# A nanobody against a bacterial antibiotic biosynthesis monooxygenase

The surface this nanobody covered on the bacterial antibiotic biosynthesis monooxygenase was a helical stretch and a neighboring strand, where exposed hydrophobic side chains lay among charged ones. All structures and binding outcomes described here were computed, and none was measured.

Target sequence: MIHVTATAYIVKGRRQEFIREFNANIPNVLTEKGCIQYIPTVDLVSGIERQIPPEEDTVVIIEQWKTIEDLEKHLVAPHMLEYRERVKDLVRSAELRITTSQLNSENA

Starting nanobody: QVQLVESGGGLVQAGGSLRLSCAASGSSSKPLVMGWYRQAPGKQRELVAAISLLGFIYYADSVKGRFTLSRDNAKNTVYLQMNSLKPEDTAVYYCNVWGRREYWGQGTQVTVSS

Backbone model:
Amino acid sequence: MIHVTATAYIVKGRRQEFIREFNANIPNVLTEKGCIQYIPTVDLVSGIERQIPPEEDTVVIIEQWKTIEDLEKHLVAPHMLEYRERVKDLVRSAELRITTSQLNSENA
Amino acid sequence: QVQLVESGGGLVQAGGSLRLSCAASGSSSKPLVMGWYRQAPGKQRELVAAISLLGFIYYADSVKGRFTLSRDNAKNTVYLQMNSLKPEDTAVYYCNVWGRREYWGQGTQVTVSS
């Protein structure tokens, strides 16, 4: 079980445009083998002290995949390659944090 | 800063072969996806092939069976072996590398004469 937190840094003022393109591609991603979760989120102003400062020009994608191989196939899926072309001028950069579940990790 | 160095283009007769290479330098991390796009005069740039870090590959339908993509992760280099070339393969071929940021090569011309 693979968890991905993908932070996309968006060109100022173009976050809604990015989210529209992202949402249009979600149905394609949800049909991929091993895709469990694929959700765009934005910072919520919570007031909780340990929250890092909210940013207007970021989108945090919350993902879950069965295996690393499923994630790797996702990266070269034709709908993903097409999506990247549609958003290329909207995204400044992105970072991925890729983690594996330690739930029920008895013999880790 | 990542820099892409492309090579291997040129003029070839229909049915011939060319091998393109693209080396990514200036970063210690391995790109998530490396690949090739092409653009013919007056047309939109189109995806040719892309390869993930673990070696999963997508090929455009127009090149399946004729082109072979591979990558050398130790050198951060991607190779496109182009066999059975056709005049419609004539285009500028661009190396594309995707990771934290997206990078493009300057392009290499491939010309296939009939």

Numbering is sequential along each chain and follows no antibody scheme. Each variant was built on the incumbent, the best design up to that point, and compared with it. Mutations always refer to the binder.

## CDR2 and the helical face

The first variant was L53R+Y58E+R101H. Binder Leu53 had made a backbone hydrogen bond to target Glu72, Tyr58 had rested on target Val76, Pro78 and Leu81, and Arg101 had touched target Ser93. Predicted affinity improved over the starting design, and the variant became the incumbent. Arg53 kept the backbone bond and added a salt bridge to Glu72, while Glu58 and His101 kept their predecessors' partners. The added charge pair was a plausible source of the gain, though no mutation was isolated.

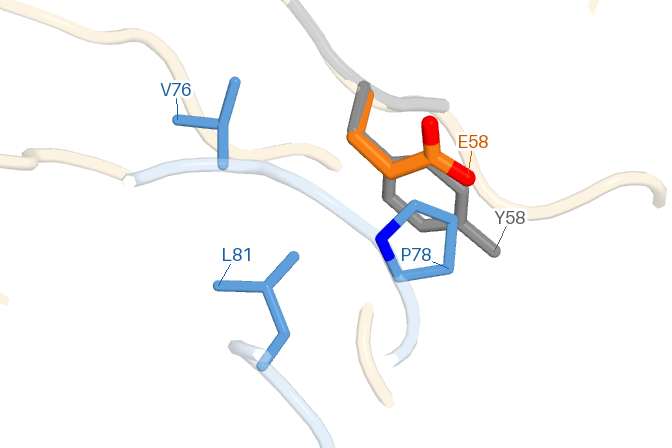
Y58E beside target Val76, Pro78 and Leu81, with the old side chain in gray, the new one in orange and target residues in blue. Throughout, dashed lines are the polar contacts of just the one model drawn; the text follows the consensus of the predictions, so the two can differ.

In L32V+S52P+R53Y, binder Leu32 had only grazed target Leu75 and Leu96, while Ser52 and Arg53 had both bonded to target Glu72. Predicted binding decreased sharply, and the nanobody could not be placed reliably. Losing the serine hydroxyl and the arginine charge together may have left Glu72 short of partners.

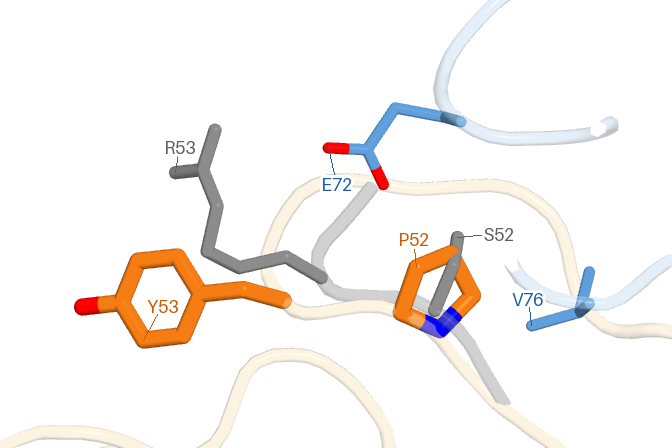
S52P and R53Y with target Glu72 and Val76.

I51Q+R53V+E58P replaced binder Ile51, which brushed target Val76, along with Arg53 at target Glu72 and Glu58 on the Val76, Pro78 and Leu81 patch. The combination was predicted to be strongly unfavorable for binding, and its placement was uncertain. Valine could not form the salt bridge, and the glutamine or proline may have disturbed the strands flanking CDR2.

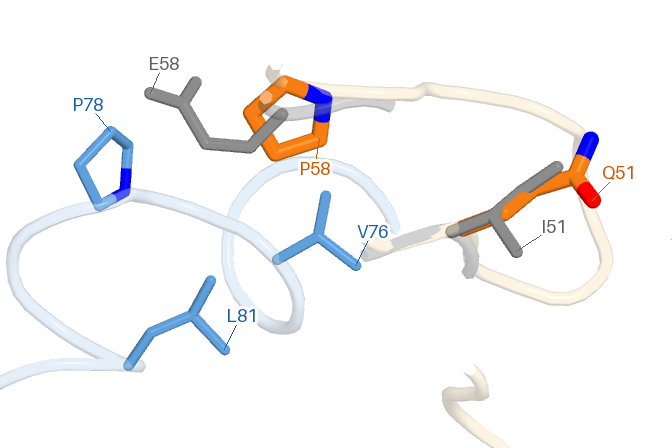
E58P and I51Q with target Val76, Pro78 and Leu81.

I51W changed only the isoleucine that brushed target Val76. Modelled affinity declined steeply from the incumbent, and no dependable complex emerged. So slight a contact did not explain the loss. This position usually faces into a nanobody's core, where tryptophan may have been too large.

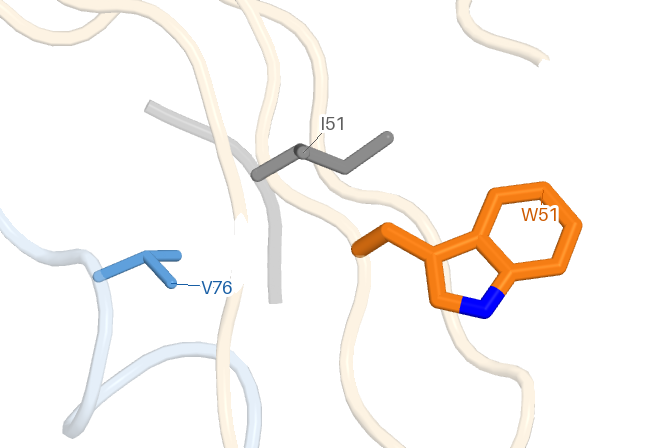
I51W near target Val76.

## CDR3, CDR1 and the span from helix to strand

W98L altered a CDR3 tryptophan that had lain against target Leu75 and Arg84. Computed binding increased, and the mutation was carried forward. Leu98 touched Arg84 but no longer reached Leu75. Since a contact was lost, the gain may have come from a smaller side chain fitting more easily beside the arginine.

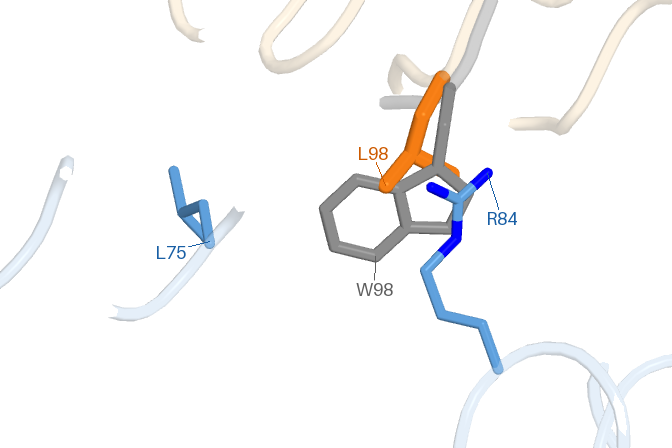
W98L with target Leu75 and Arg84.

Before L32V+V33I+S52G, binder Leu32 had touched target Leu96, Val33 had sat on target Leu75 and Val76, and Ser52 had hydrogen-bonded to target Glu72. The set was highly unfavorable for predicted binding and left the pose unresolved. Glycine removed the hydroxyl, and the other mutations reshaped hydrophobic contacts that may have needed a close fit.

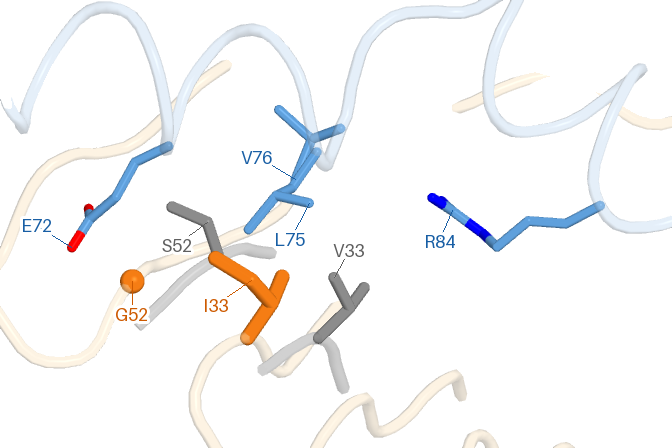
V33I and S52G with target Glu72, Leu75, Val76 and Arg84.

L32F+R100L+E102Y changed binder Leu32, next to target Leu96, and two charged CDR3 residues. Arg100 had made a salt bridge to target Glu95 and a backbone-to-backbone hydrogen bond with target Ala94, and Glu102 had paired with target Arg84. Predicted affinity fell far below the incumbent's, with no trustworthy binding geometry. Removing both salt bridges was a likely cause, although the bulkier Phe32 could have contributed.

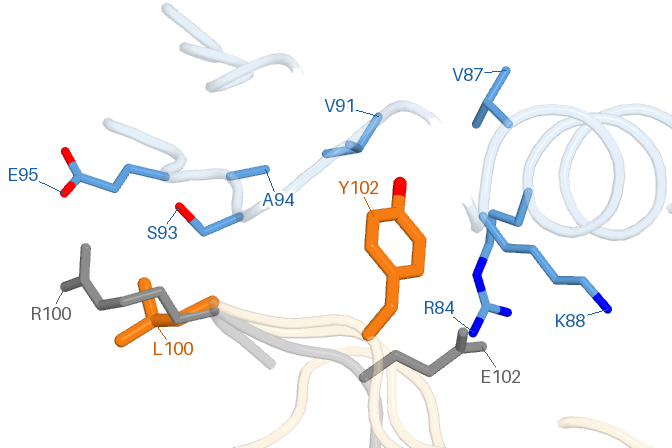
R100L and E102Y with target residues including Arg84, Ala94 and Glu95.

F56E+L98D+H101T spanned the site. Binder Phe56 had covered target Glu69, Glu72 and Lys73, Leu98 had touched target Arg84, and His101 had met target Ser93 and hydrogen-bonded to the backbone of target Arg92. The computed change in binding was a large decrease, and the orientation was uncertain. Glu56 would have brought negative charge near two glutamates, and Asp98 gave up a nonpolar contact, either of which could have hurt.

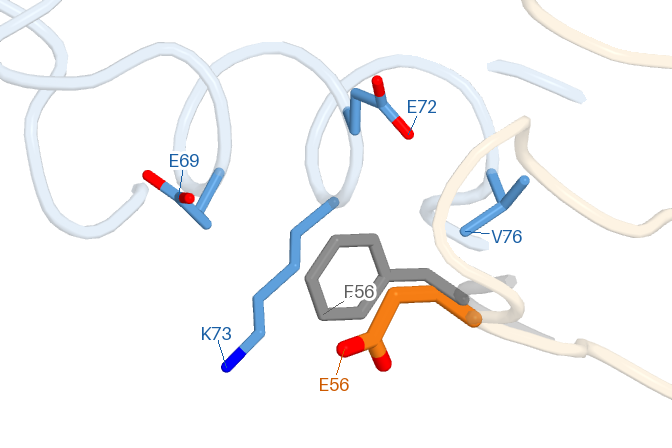
F56E with target Glu69, Glu72, Lys73 and Val76.

## The loop tips and their neighbors

In L54Y+F56H+H101L, binder Leu54 had nestled against target Ile68, Glu69 and Glu72, with a backbone hydrogen bond to Glu72. Phe56 had covered the adjoining helix surface, and His101 had bonded to the target's Arg92 backbone. The variant was expected to be very unfavorable for binding and could not be docked with confidence. Larger or more polar rings may have fitted the helix poorly, and Leu101 had no side-chain hydrogen bond to offer.

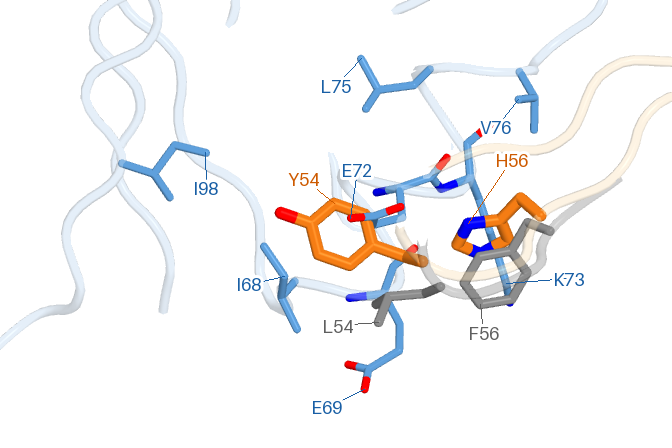
F56H and L54Y laid onto the earlier design's pose, with target residues including Ile68, Glu69, Glu72 and Lys73.

S28T+K30P+G99L involved binder Ser28 and Lys30 in CDR1 and Gly99 in CDR3, none of which had held a steady contact with the target. Modelled affinity improved over the incumbent, and all three mutations were kept. The new residues made no lasting contacts either, but binder Leu32 now settled against target Leu75. Adding a proline and removing a glycine may have stiffened the loops in a useful shape.

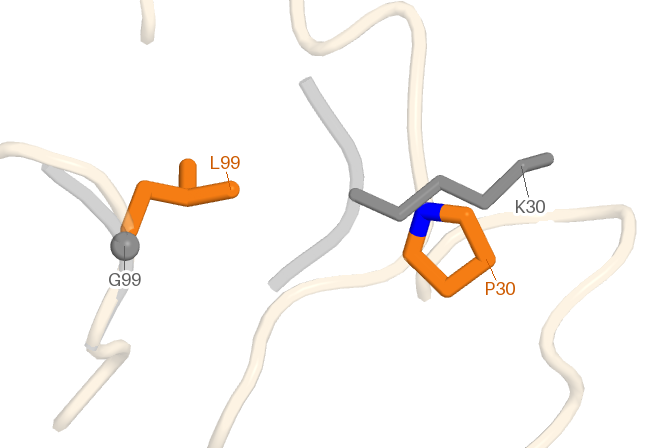
G99L and K30P, with no target residue close enough to be drawn.

L54W replaced the leucine that had touched target Ile68 and Glu72 and bonded to Glu72 through its backbone. Predicted binding decreased greatly. Trp54 hydrogen-bonded to Glu72 and lay against it and target Leu75, but the Ile68 contact was gone, and binder Leu32 lost its hold on Leu75. The large ring appeared to gain its place at the expense of better-fitting contacts.

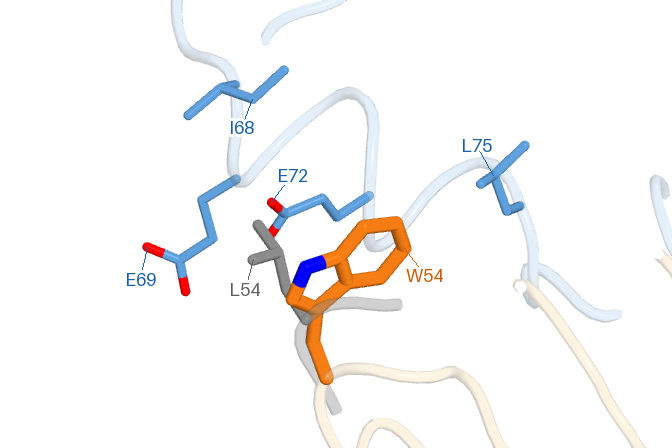
L54W with target Ile68, Glu69, Glu72 and Leu75.

## The hydrophobic center and its charged flanks

A50R+L54H+R100D changed binder Ala50 on target Leu81, Leu54 on target Ile68 and Glu72, and Arg100 at target Ala94 and Glu95. It was computed to be strongly unfavorable for binding, and no reliable arrangement was found. Asp100 would have faced Glu95 with a like charge, and the other mutations put polar groups against hydrophobic partners.

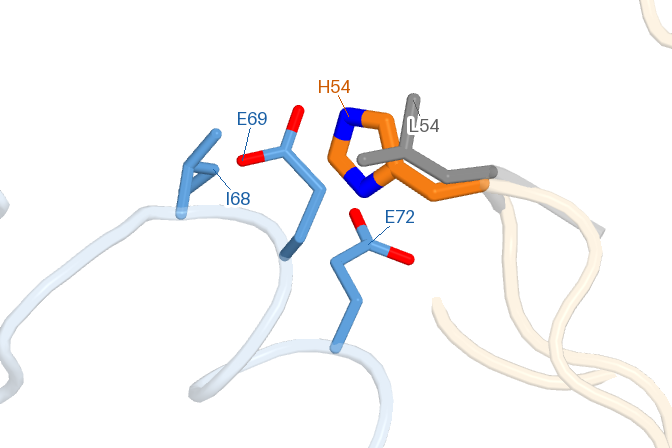
L54H laid onto the earlier design's pose, with target Ile68, Glu69 and Glu72.

In A50G+S52V+E102R, the original binder residues had touched target Leu81, hydrogen-bonded to target Glu72 and paired with target Arg84, respectively. Expected affinity declined sharply from the incumbent, and the pose was again doubtful. The variant removed a methyl group and a hydroxyl and reversed a charge beside Arg84, so several causes were plausible.

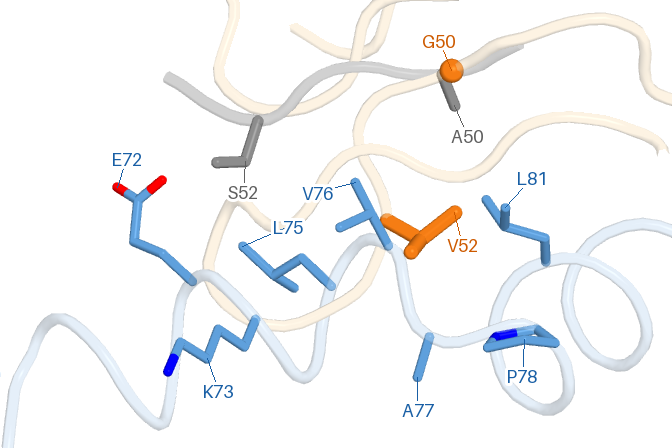
S52V and A50G laid onto the earlier design's pose, with target residues including Glu72, Val76 and Leu81.

A50R was then tried alone, at the alanine facing target Leu81. Modelled binding showed a large decrease, with no well-defined complex. A long, charged side chain probably could not fit this close hydrophobic contact. The mutation was thus enough by itself to account for the result of A50R+L54H+R100D, which left the costs of its companions unknown.

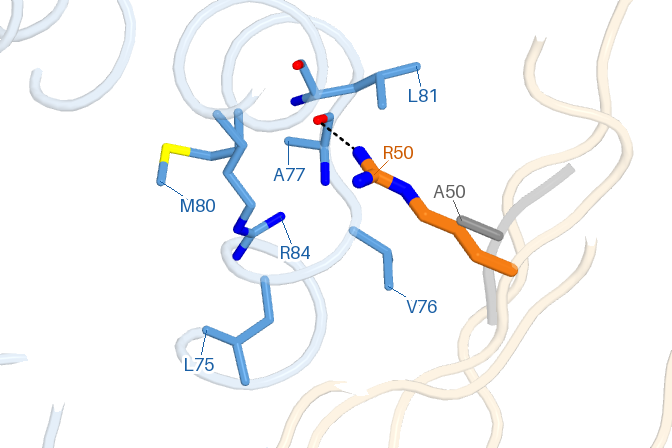
A50R with target residues including Leu75, Val76, Leu81 and Arg84.

L98Y changed the binder leucine lying against target Arg84. The mutation was unfavorable for predicted binding, though less severely than the other losses. Tyr98 still touched Arg84, but that arginine lost its hydrogen bond from binder Asn96 and its salt bridge with binder Glu102. Since leucine had also outperformed tryptophan, aromatic bulk here probably crowded the arginine.

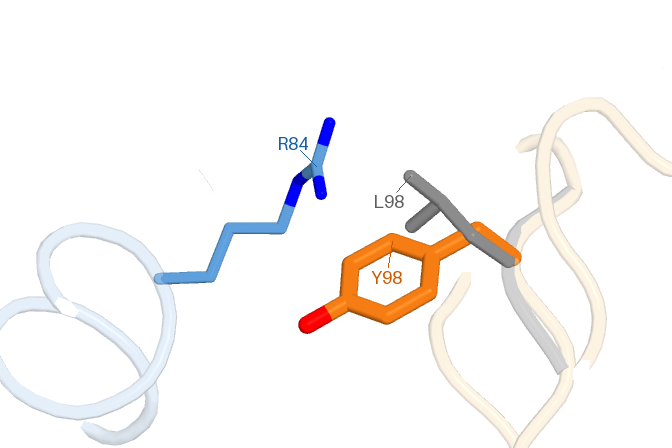
L98Y beside target Arg84.

R53L+F56Y+E102D altered binder Arg53 at target Glu72, Phe56 over target Glu69, Glu72 and Lys73, and Glu102 at target Arg84. Computed affinity dropped far below the incumbent's. Tyr56 and Asp102 kept the same partners, whereas Leu53 retained the backbone bond but lost the salt bridge. That loss agreed with the gain seen when Arg53 was introduced, although the added hydroxyl or shorter acid may also have mattered.

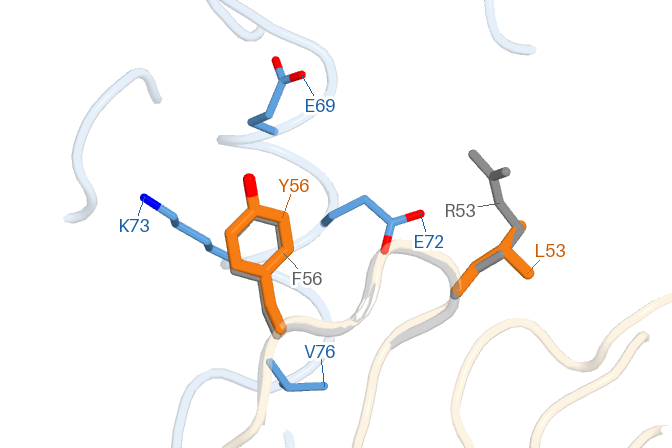
F56Y and R53L with target Glu69, Glu72, Lys73 and Val76.

## What the target wanted

The best design overall carried S28T+K30P+L53R+Y58E+W98L+G99L+R101H. It was predicted to bind far better than the starting nanobody, with a confidently modelled interface.

Final nanobody: QVQLVESGGGLVQAGGSLRLSCAASGSTSPPLVMGWYRQAPGKQRELVAAISRLGFIEYADSVKGRFTLSRDNAKNTVYLQMNSLKPEDTAVYYCNVLLRHEYWGQGTQVTVSS

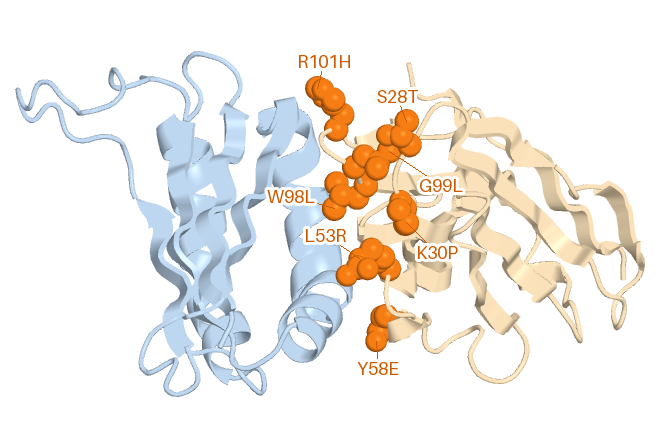
The whole final complex, with the target in pale blue, the binder in pale orange and the side chains that differ from the start as orange spheres.

The predictions favored a compact hydrophobic center, with binder Leu32 and Val33 on target Leu75, Val33 also on Val76, and binder Leu47 and a small Ala50 on target Leu81. Along the helix they favored binder Leu54 against target Ile68 and Phe56 across target Glu69, Glu72 and Lys73.

Around that center, the favored design matched the target's charges. Target Glu72 received a hydroxyl from binder Ser52 and a positive charge from Arg53. Target Arg84 took binder Asn96, the acidic Glu102 and the aliphatic Leu98. Binder Arg45 paired with target Glu85, while binder Arg100 and His101 held the strand at target Arg92 to Glu95. Support for most of these came from modelled contacts and combined mutations, so their individual worth remained uncertain.

The clearest predicted warnings came from single mutations: tryptophan at binder position 51 or 54, arginine at 50, and an aromatic ring at 98. Every variant that removed a salt-bridging side chain also fared poorly. The predictions therefore favored preserving the charge pairs, keeping side chains modest in the tight spots, and exploring loop positions outside the direct contact surface.